# Minibinder design against 7,8-dihydroneopterin aldolase

The target was 7,8-dihydroneopterin aldolase from unclassified Bacillota.

Target sequence: MDKIAINNISVFGYHGVLPSEQELGQEFQVSLVLGVDLSGLENDRLESVLDYRLAVDAVREIIQGSRCFLLETLAQRIARRLLSFPELQEVTVKVGKPHPPLPGVRGGVFVEIFRRQGEGLPCPEQLT

Starting binder: GESELEDIAKENFQRLLDKYGDAESAYKQFKKAAEVYKDSADSDYFKKKFELIEEFFKELLKQ

Predicted structure:
């Protein structure tokens, strides 16, 4: 599986369970690994360009949008949104708080998930 | 940059006002929440943002 990596997208947001996180917000960092098929790209032309910029825009929209309590929920929203792009076959989403307001946590708090197209979607039971 | 930080601080300030309904209540809650970040990873970003929000409240509370 060919892959596009986008590292350390920085976006300010208000996600979190702590009142101080919801009041004052913090930086969030998102890293993506986009599973794509690049084998059909014969020329340096238009179709090779748009997937990762649209992915960055989608991440910014989600982090700046409706507040989540959990990083897990935030990661799943990002993955679900990105898999709406027909060119994506799979995605790894790592999202976290590099500087959370938690005593003793110096390396940040991060969640990483992996999702494939159609994974976890309920199938209609009309053909079994 | 500095203009992006000011925009974030203005948005945060307005968000606090909207939530608490009056400037004195919002300022009290801002001060309480900011204390939790006191010992967070040292970032000039947070310090500068909180200083801007403090200034916005002080101007508003003058009149």
């Amino acid at each position: 599986m060919d892959k596009i990596a986008i590292n350390n997208i920085s976006v300010f947001g208000y996600h979190g369970v702590l009142p101080s996180e919801q009041e004052l917000g913090q930086e969030f960092q998102v890293s993506l690994v986009l599973g794509v098929d690049l084998s059909g790209l014969e020329n340096d032309r238009l179709e090779s360009v748009l997937d990762y910029r649209l992915a960055v825009d989608a991440v910014r929209e989600i982090i700046q949008g409706s507040r989540c309590f959990l990083l897990e929920t935030l990661a799943q929203r990002i993955a679900r949104r990105l898999l709406s792009f027909p060119e994506l076959q799979e995605v790894t989403v790592k999202v976290g708080k590099p500087h959370p307001p938690l005593p003793g946590v110096r390396g940040g708090v991060f969640v990483e998930i992996f999702r494939r197209q159609g994974e976890g979607l309920p199938c209609p039971e009309q053909l079994t | 940059g500095e203009s992006e930080l000011e925009d974030i601080a203005k948005e945060n300030f307005q968000r606090l006002l909207d939530k608490y309904g009056d400037a004195e209540s919002a300022y009290k809650q801002f001060k309480k929440a900011a204390e939790v970040y006191k010992d967070s990873a040292d970032s000039d970003y947070f310090k500068k943002k909180f200083e801007l929000i403090e200034e916005f409240f002080k101007e508003l509370l003058k009149q």

All structures and binding outcomes here were computed, and none was measured.

## Target His99 and Glu23

The first round introduced Ser43Thr in binder helix 3. Next to the parent sequence, this variant was predicted to bind about equally well. Serine had no steady contact with the target, whereas threonine, with its extra methyl group, packed against target His99. That contact brought no clear benefit, and the mutation was not kept.

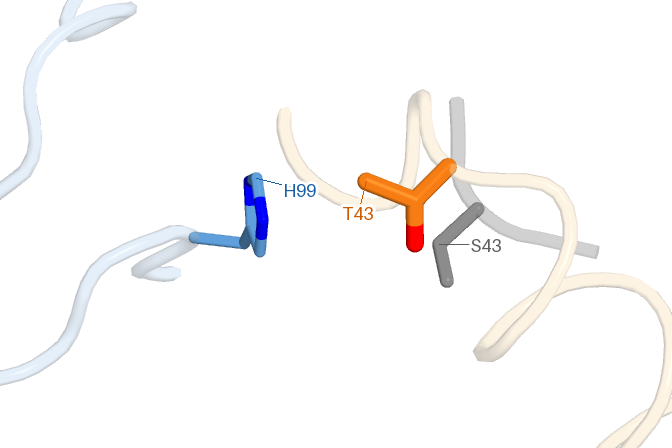
Ser43Thr near target His99, with the old side chain in gray, the new one in orange and the target in blue. The close-ups each come from a single predicted structure, whose polar contacts are dashed; the text counts only contacts that most of the models share.

After Leu16Asp in helix 1, the binder was predicted to bind more loosely. Leucine had rested against target Glu23, and the variant could not be placed on the target with confidence. Aspartate probably both removed a nonpolar surface and set a negative charge beside the glutamate.

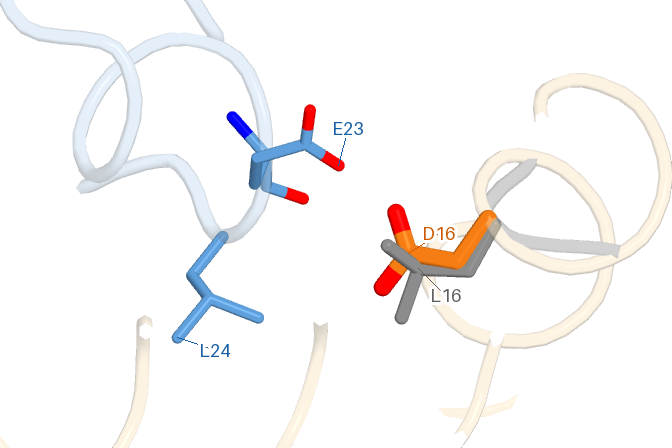
Leu16Asp, overlaid on the parent's pose, with target Glu23 and Leu24.

According to the prediction, Lys19Gln made the binder worse at holding the target. This helix 1 lysine had lain against target Glu23 and formed a salt bridge with it. Glutamine can donate hydrogen bonds but has no charge, so the lost ion pair may explain why no reliable binding mode emerged.

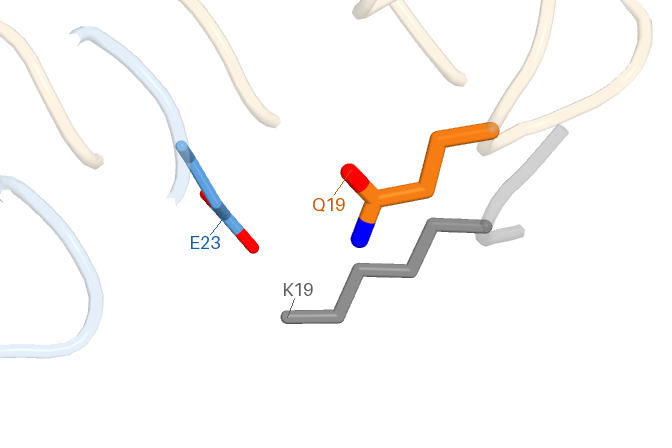
Lys19Gln beside target Glu23.

Predicted binding with Leu16Ile held. Isoleucine packed against target Glu23 as leucine had. Nearby, binder Glu11 met target Tyr14, and binder Asn12 gained hydrogen bonds to Tyr14 and the Leu24 backbone, while binder Lys19, Phe46 and Lys49 lost packing contacts. Together with the aspartate result, this suggested that nonpolar character mattered more at position 16 than exact shape. The parent sequence retained leucine.

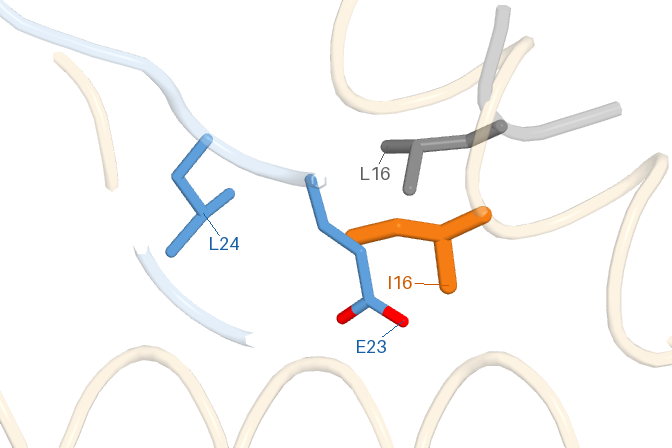
Leu16Ile with target Glu23 and Leu24.

## Around target Leu24

Compared with the parent sequence, the Phe30Gln variant was predicted to bind worse. The phenylalanine, in helix 2, had covered part of target Leu24, and without it the modelled complex became uncertain. A polar amide is a poor partner for a leucine side chain, and it may also have weakened the packing between the binder's own helices.

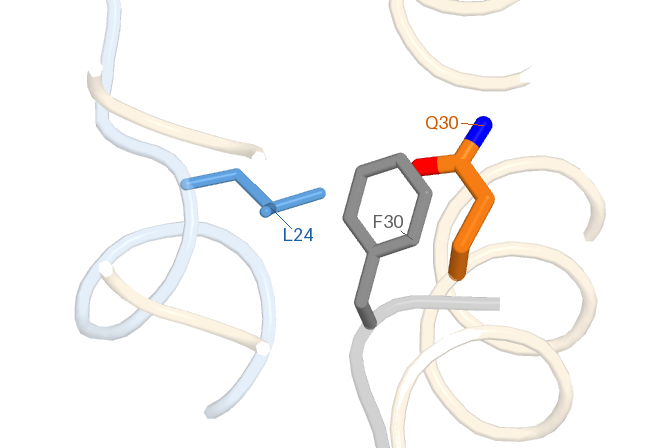
Phe30Gln next to target Leu24.

After Tyr37Leu, also in helix 2, the binder was expected to bind as before. Tyrosine had packed against target Ser20, Leu24 and Pro101 and made a hydrogen bond to the Gly25 backbone. Leucine preserved the packing but could not supply that bond, which therefore seemed dispensable. The mutation was not carried forward.

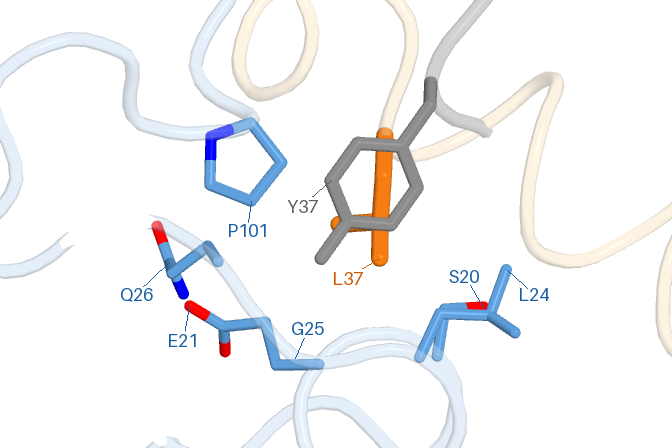
Tyr37Leu among target Ser20, Leu24, Gly25 and Pro101.

The prediction for Phe50Met left the binder no better or worse at holding the target. Methionine took over the contact that this helix 3 position made with target Leu24, suggesting that a flexible nonpolar chain could stand in for the ring. Binder Ser40 picked up a contact with target Pro101, and binder Phe46 lost one with Gln26. Phenylalanine stayed.

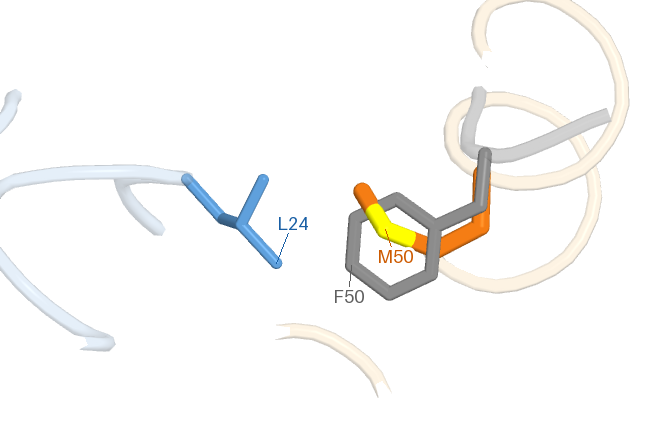
Phe50Met against target Leu24.

With Ala34Pro, computed binding worsened. Alanine had only grazed target Leu24, yet the variant had no dependable placement on the target. Proline lacks the amide hydrogen that a helix needs, so it probably distorted helix 2, which presented the neighboring contact residues Phe30, Ala33 and Tyr37.

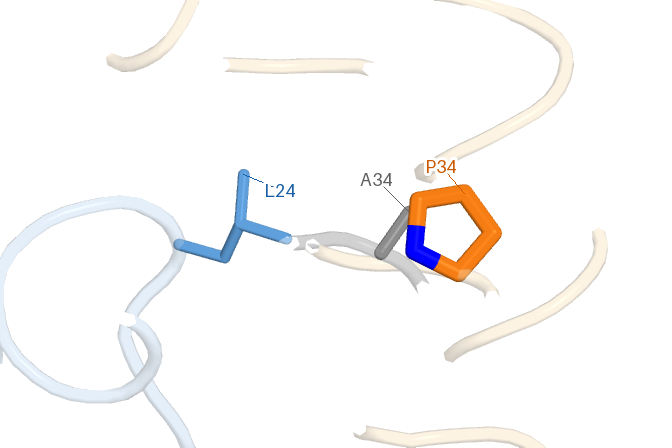
Ala34Pro, superimposed on the parent's pose, near target Leu24.

Set against the parent sequence, the Asn12Tyr variant was predicted to bind worse. In helix 1, asparagine had formed a hydrogen bond to the backbone of target Glu23 while touching Leu24. Tyrosine yielded no trustworthy complex, perhaps because its ring was too large for a position so close to the target's main chain.

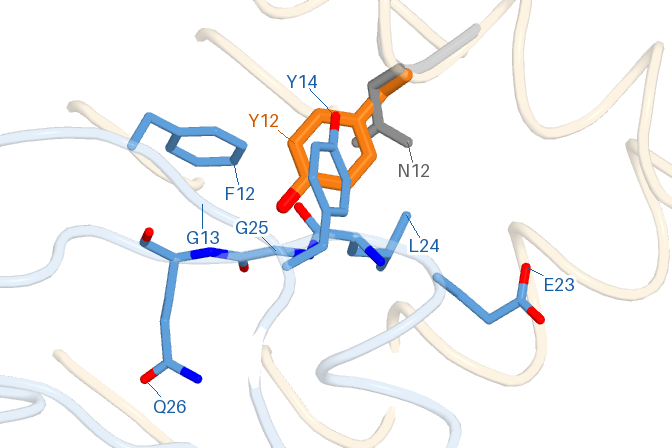
Asn12Tyr, overlaid on the parent's pose, with target Phe12, Tyr14, Glu23 and Leu24.

After Asn12Trp, the binder was expected to bind more loosely. The asparagine's contacts with target Glu23 and Leu24 again gave way to an uncertain binding mode. Tryptophan can donate a hydrogen bond, but from a far bulkier side chain, and the result was consistent with limited room at this position.

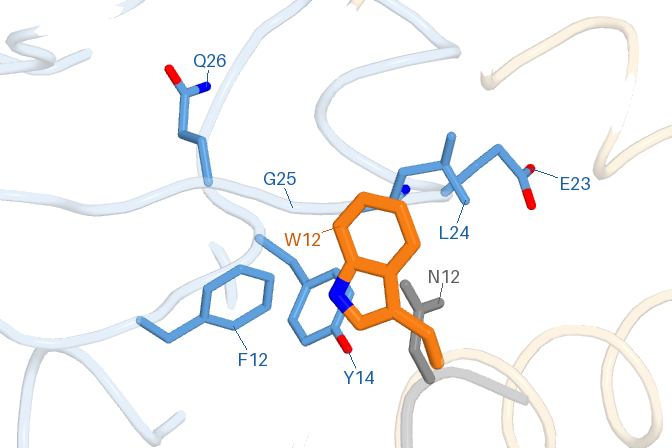
Asn12Trp, placed on the parent's pose, with target Phe12, Tyr14, Glu23 and Leu24.

According to the prediction, Tyr37Ile made little difference to the binder's hold on the target. Isoleucine still packed against target Leu24 and Pro101, but gave up the Ser20 contact and the bond to the Gly25 backbone. Binder Ser40 again came against Pro101. What tyrosine, leucine and isoleucine shared was nonpolar contact with Leu24 and Pro101, probably the main contribution of this position. The starting design remained the parent sequence.

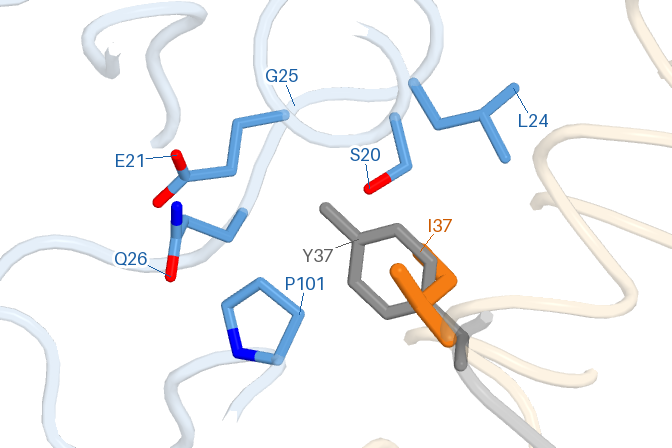
Tyr37Ile among target Ser20, Leu24, Gly25 and Pro101.

## The proline-rich loop and the Phe12 side of the site

Predicted binding with Ser40Ala improved. In the binder loop between helices 2 and 3, serine had only brushed target His99, Pro100 and Pro101. Alanine settled against Pro101, and binder Phe46 gained contact with His99. A proline ring offers a nonpolar surface and no hydrogen-bond donor, so a methyl group plausibly suited it better than a hydroxyl. This variant became the parent sequence.

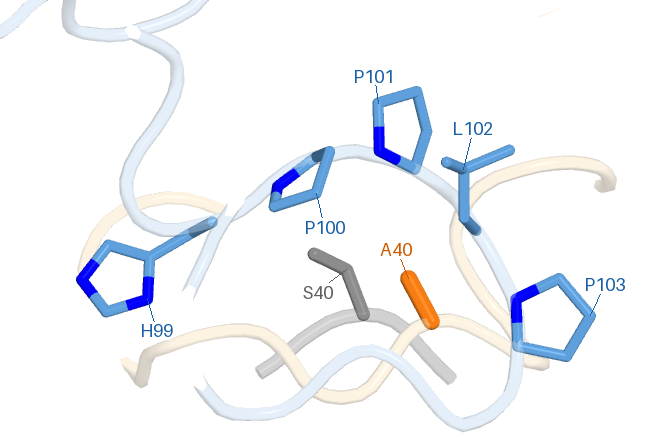
Ser40Ala beside the target loop from His99 to Pro103.

Next to the new parent sequence, the Asn12Thr variant was modelled as binding about equally well. Threonine kept the contact with target Leu24 and formed a hydrogen bond to Tyr14 in place of the one to the Glu23 backbone. Binder Arg15 lost its bond to the target Gln22 backbone, and binder Lys19 its packing against Glu23. Given the earlier aromatic variants, position 12 appeared to need a compact side chain more than a particular bonding partner. Asparagine was retained.

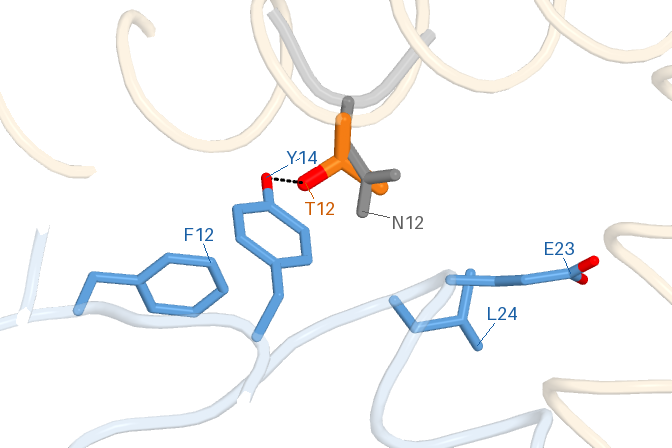
Asn12Thr with target Phe12, Tyr14, Glu23 and Leu24.

After Lys49Arg in helix 3, the binder was predicted to bind tighter. Lysine had lain against target Phe12 and donated a hydrogen bond to the Leu24 backbone. Arginine did the same and also reached the Gly25 backbone. Its broad guanidinium group can serve neighboring carbonyls at once, which probably accounted for the gain. The mutation joined Ser40Ala in the parent sequence.

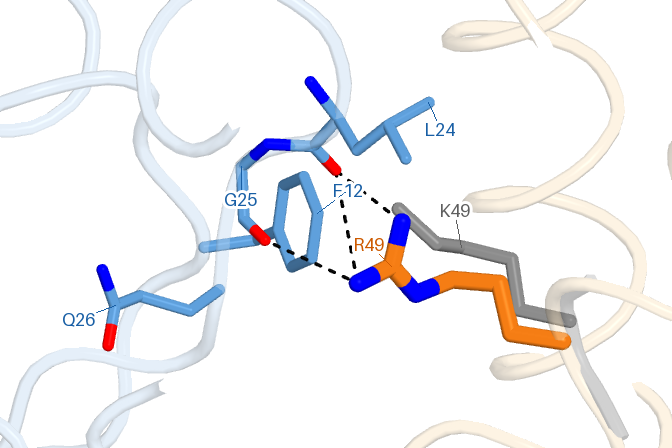
Lys49Arg with target Phe12, Leu24, Gly25 and Gln26.

By prediction, Val36Ser left the binder about as good at holding the target. The helix 2 valine had packed against target Ser20, which the smaller serine scarcely reached. Binder Tyr45 gained a hydrogen bond to the target Glu27 backbone, and binder Phe46 shifted from His99 to Pro101, while binder Ala33 and Tyr37 lost hydrogen bonds to target Ser20 and Gly25, respectively. Either the valine contact mattered little or these changes offset one another. The mutation was set aside.

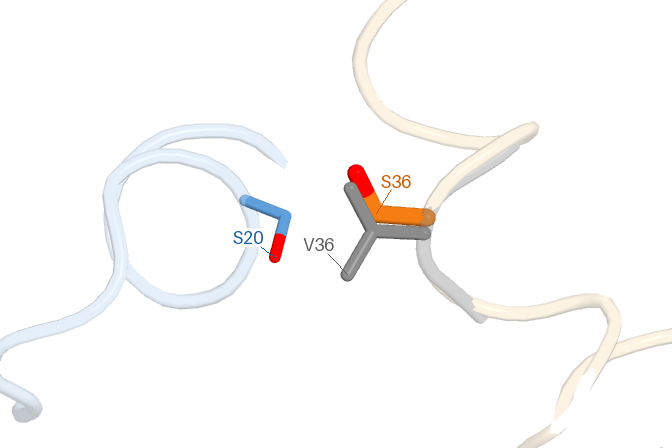
Val36Ser next to target Ser20.

Computed binding with Phe46Tyr held. In helix 3, phenylalanine had packed against target His99, whereas tyrosine formed a hydrogen bond to that residue's backbone. Binder Tyr45 also bonded to the target Glu27 backbone. Trading packing for polar contacts appeared roughly neutral here, and the parent sequence kept phenylalanine.

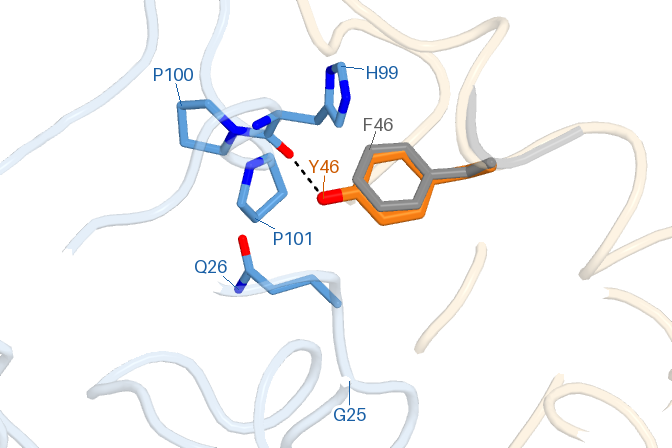
Phe46Tyr near target Gln26, His99, Pro100 and Pro101.

## The Glu23 to Gly25 segment of the target

Relative to the parent sequence, the Phe50Asn variant was predicted to bind far worse. The short, polar asparagine hardly reached target Leu24, which phenylalanine had packed against. Binder Asn12 gained a bond to the Leu24 backbone, but binder Ala33 lost its bond to target Ser20, and binder Ala41 came away from target Leu102 and Gly104. Since methionine had been tolerated, position 50 seemed to require nonpolar bulk, aromatic or not.

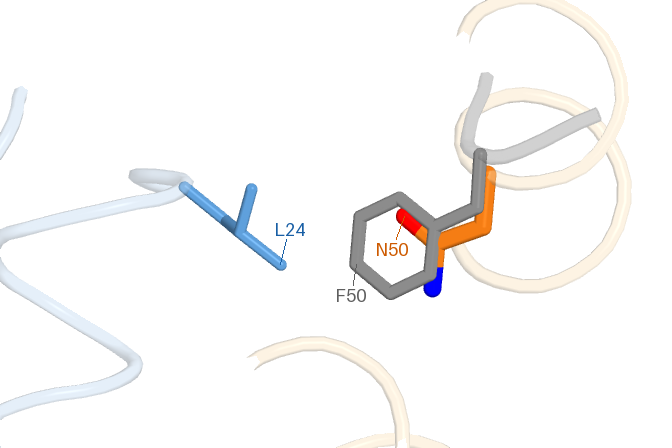
Phe50Asn near target Leu24.

After Tyr20His in helix 1, the binder was expected to bind tighter. Tyrosine had both packed against target Glu23 and formed a hydrogen bond with it, and histidine kept only the bond. Binder Ala33 lost its bond to target Ser20, and binder Tyr45 its packing against Glu27. The contacts did not explain the improvement, although a smaller polar ring may have suited the carboxylate. The mutation entered the parent sequence.

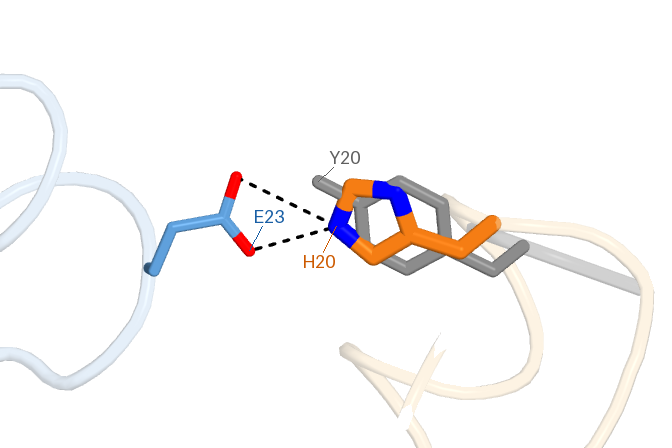
Tyr20His beside target Glu23.

According to the prediction, Arg49Glu made the binder much worse at holding the target. Arginine's packing against target Phe12 and its bonds to the Leu24 and Gly25 backbone were replaced by only glancing contact with Phe12 and Leu24. Binder Asn12 switched its hydrogen bonding from target Glu23 to Tyr14 and Leu24, and binder Ala33 regained its bond to Ser20. Unlike lysine or arginine, a charged glutamate cannot donate hydrogen bonds to carbonyl oxygens, which probably explained the large loss. Arginine stayed.

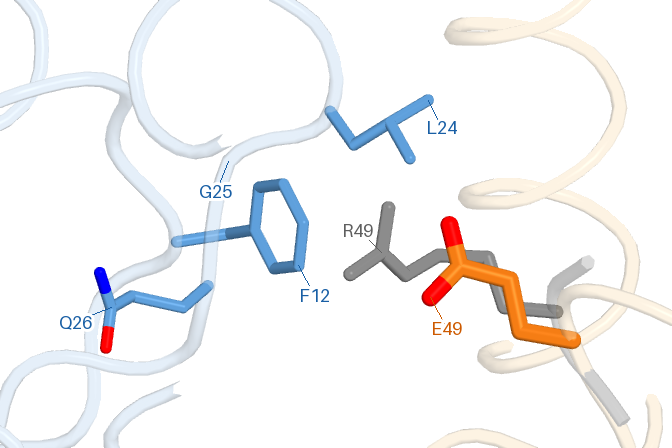
Arg49Glu with target Phe12, Leu24, Gly25 and Gln26.

## The assembled interface

The best design carried Tyr20His, Ser40Ala and Lys49Arg. It was predicted to bind far better than the starting design, and its interface was modelled with confidence.

Final binder: GESELEDIAKENFQRLLDKHGDAESAYKQFKKAAEVYKDAADSDYFKKRFELIEEFFKELLKQ

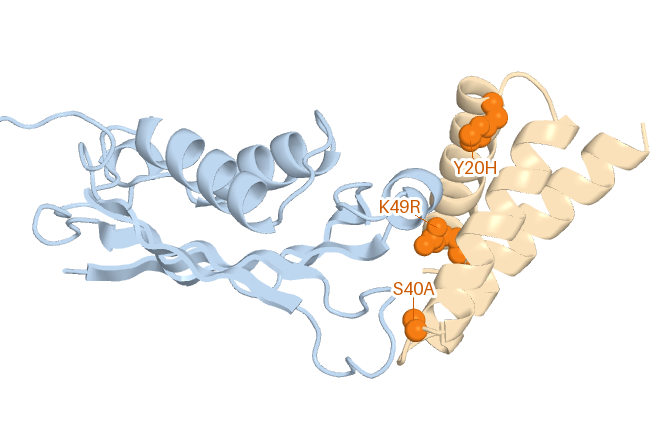
The final complex, with the target in pale blue, the binder in pale orange and the side chains of Tyr20His, Ser40Ala and Lys49Arg as orange spheres.

## What the target wants from a binder

The predictions favored a nonpolar surround for target Leu24, supplied by binder Phe30, Ala33, Tyr37 and Phe50. Shape was somewhat negotiable, since leucine or isoleucine served at position 37 and methionine at 50. At target Glu23, they favored a nonpolar residue at binder position 16, a positive charge at 19 and histidine over tyrosine at 20.

The backbone of target Leu24 and Gly25 called for a long hydrogen-bond donor at binder position 49, where arginine did best and also packed against target Phe12. Position 12 suited a compact polar residue such as asparagine or threonine. Against target Pro101, alanine was preferred to serine at position 40. Binder Ala41, Asp42 and Tyr45 also engaged that target loop in the final model but were never varied, while the mutations tried at positions 36, 43 and 46 made little difference.

The predictions argued against polar amides at positions 30 and 50, acidic residues at 16 and 49, removal of the charge at 19, large aromatic rings at 12 and proline within helix 2.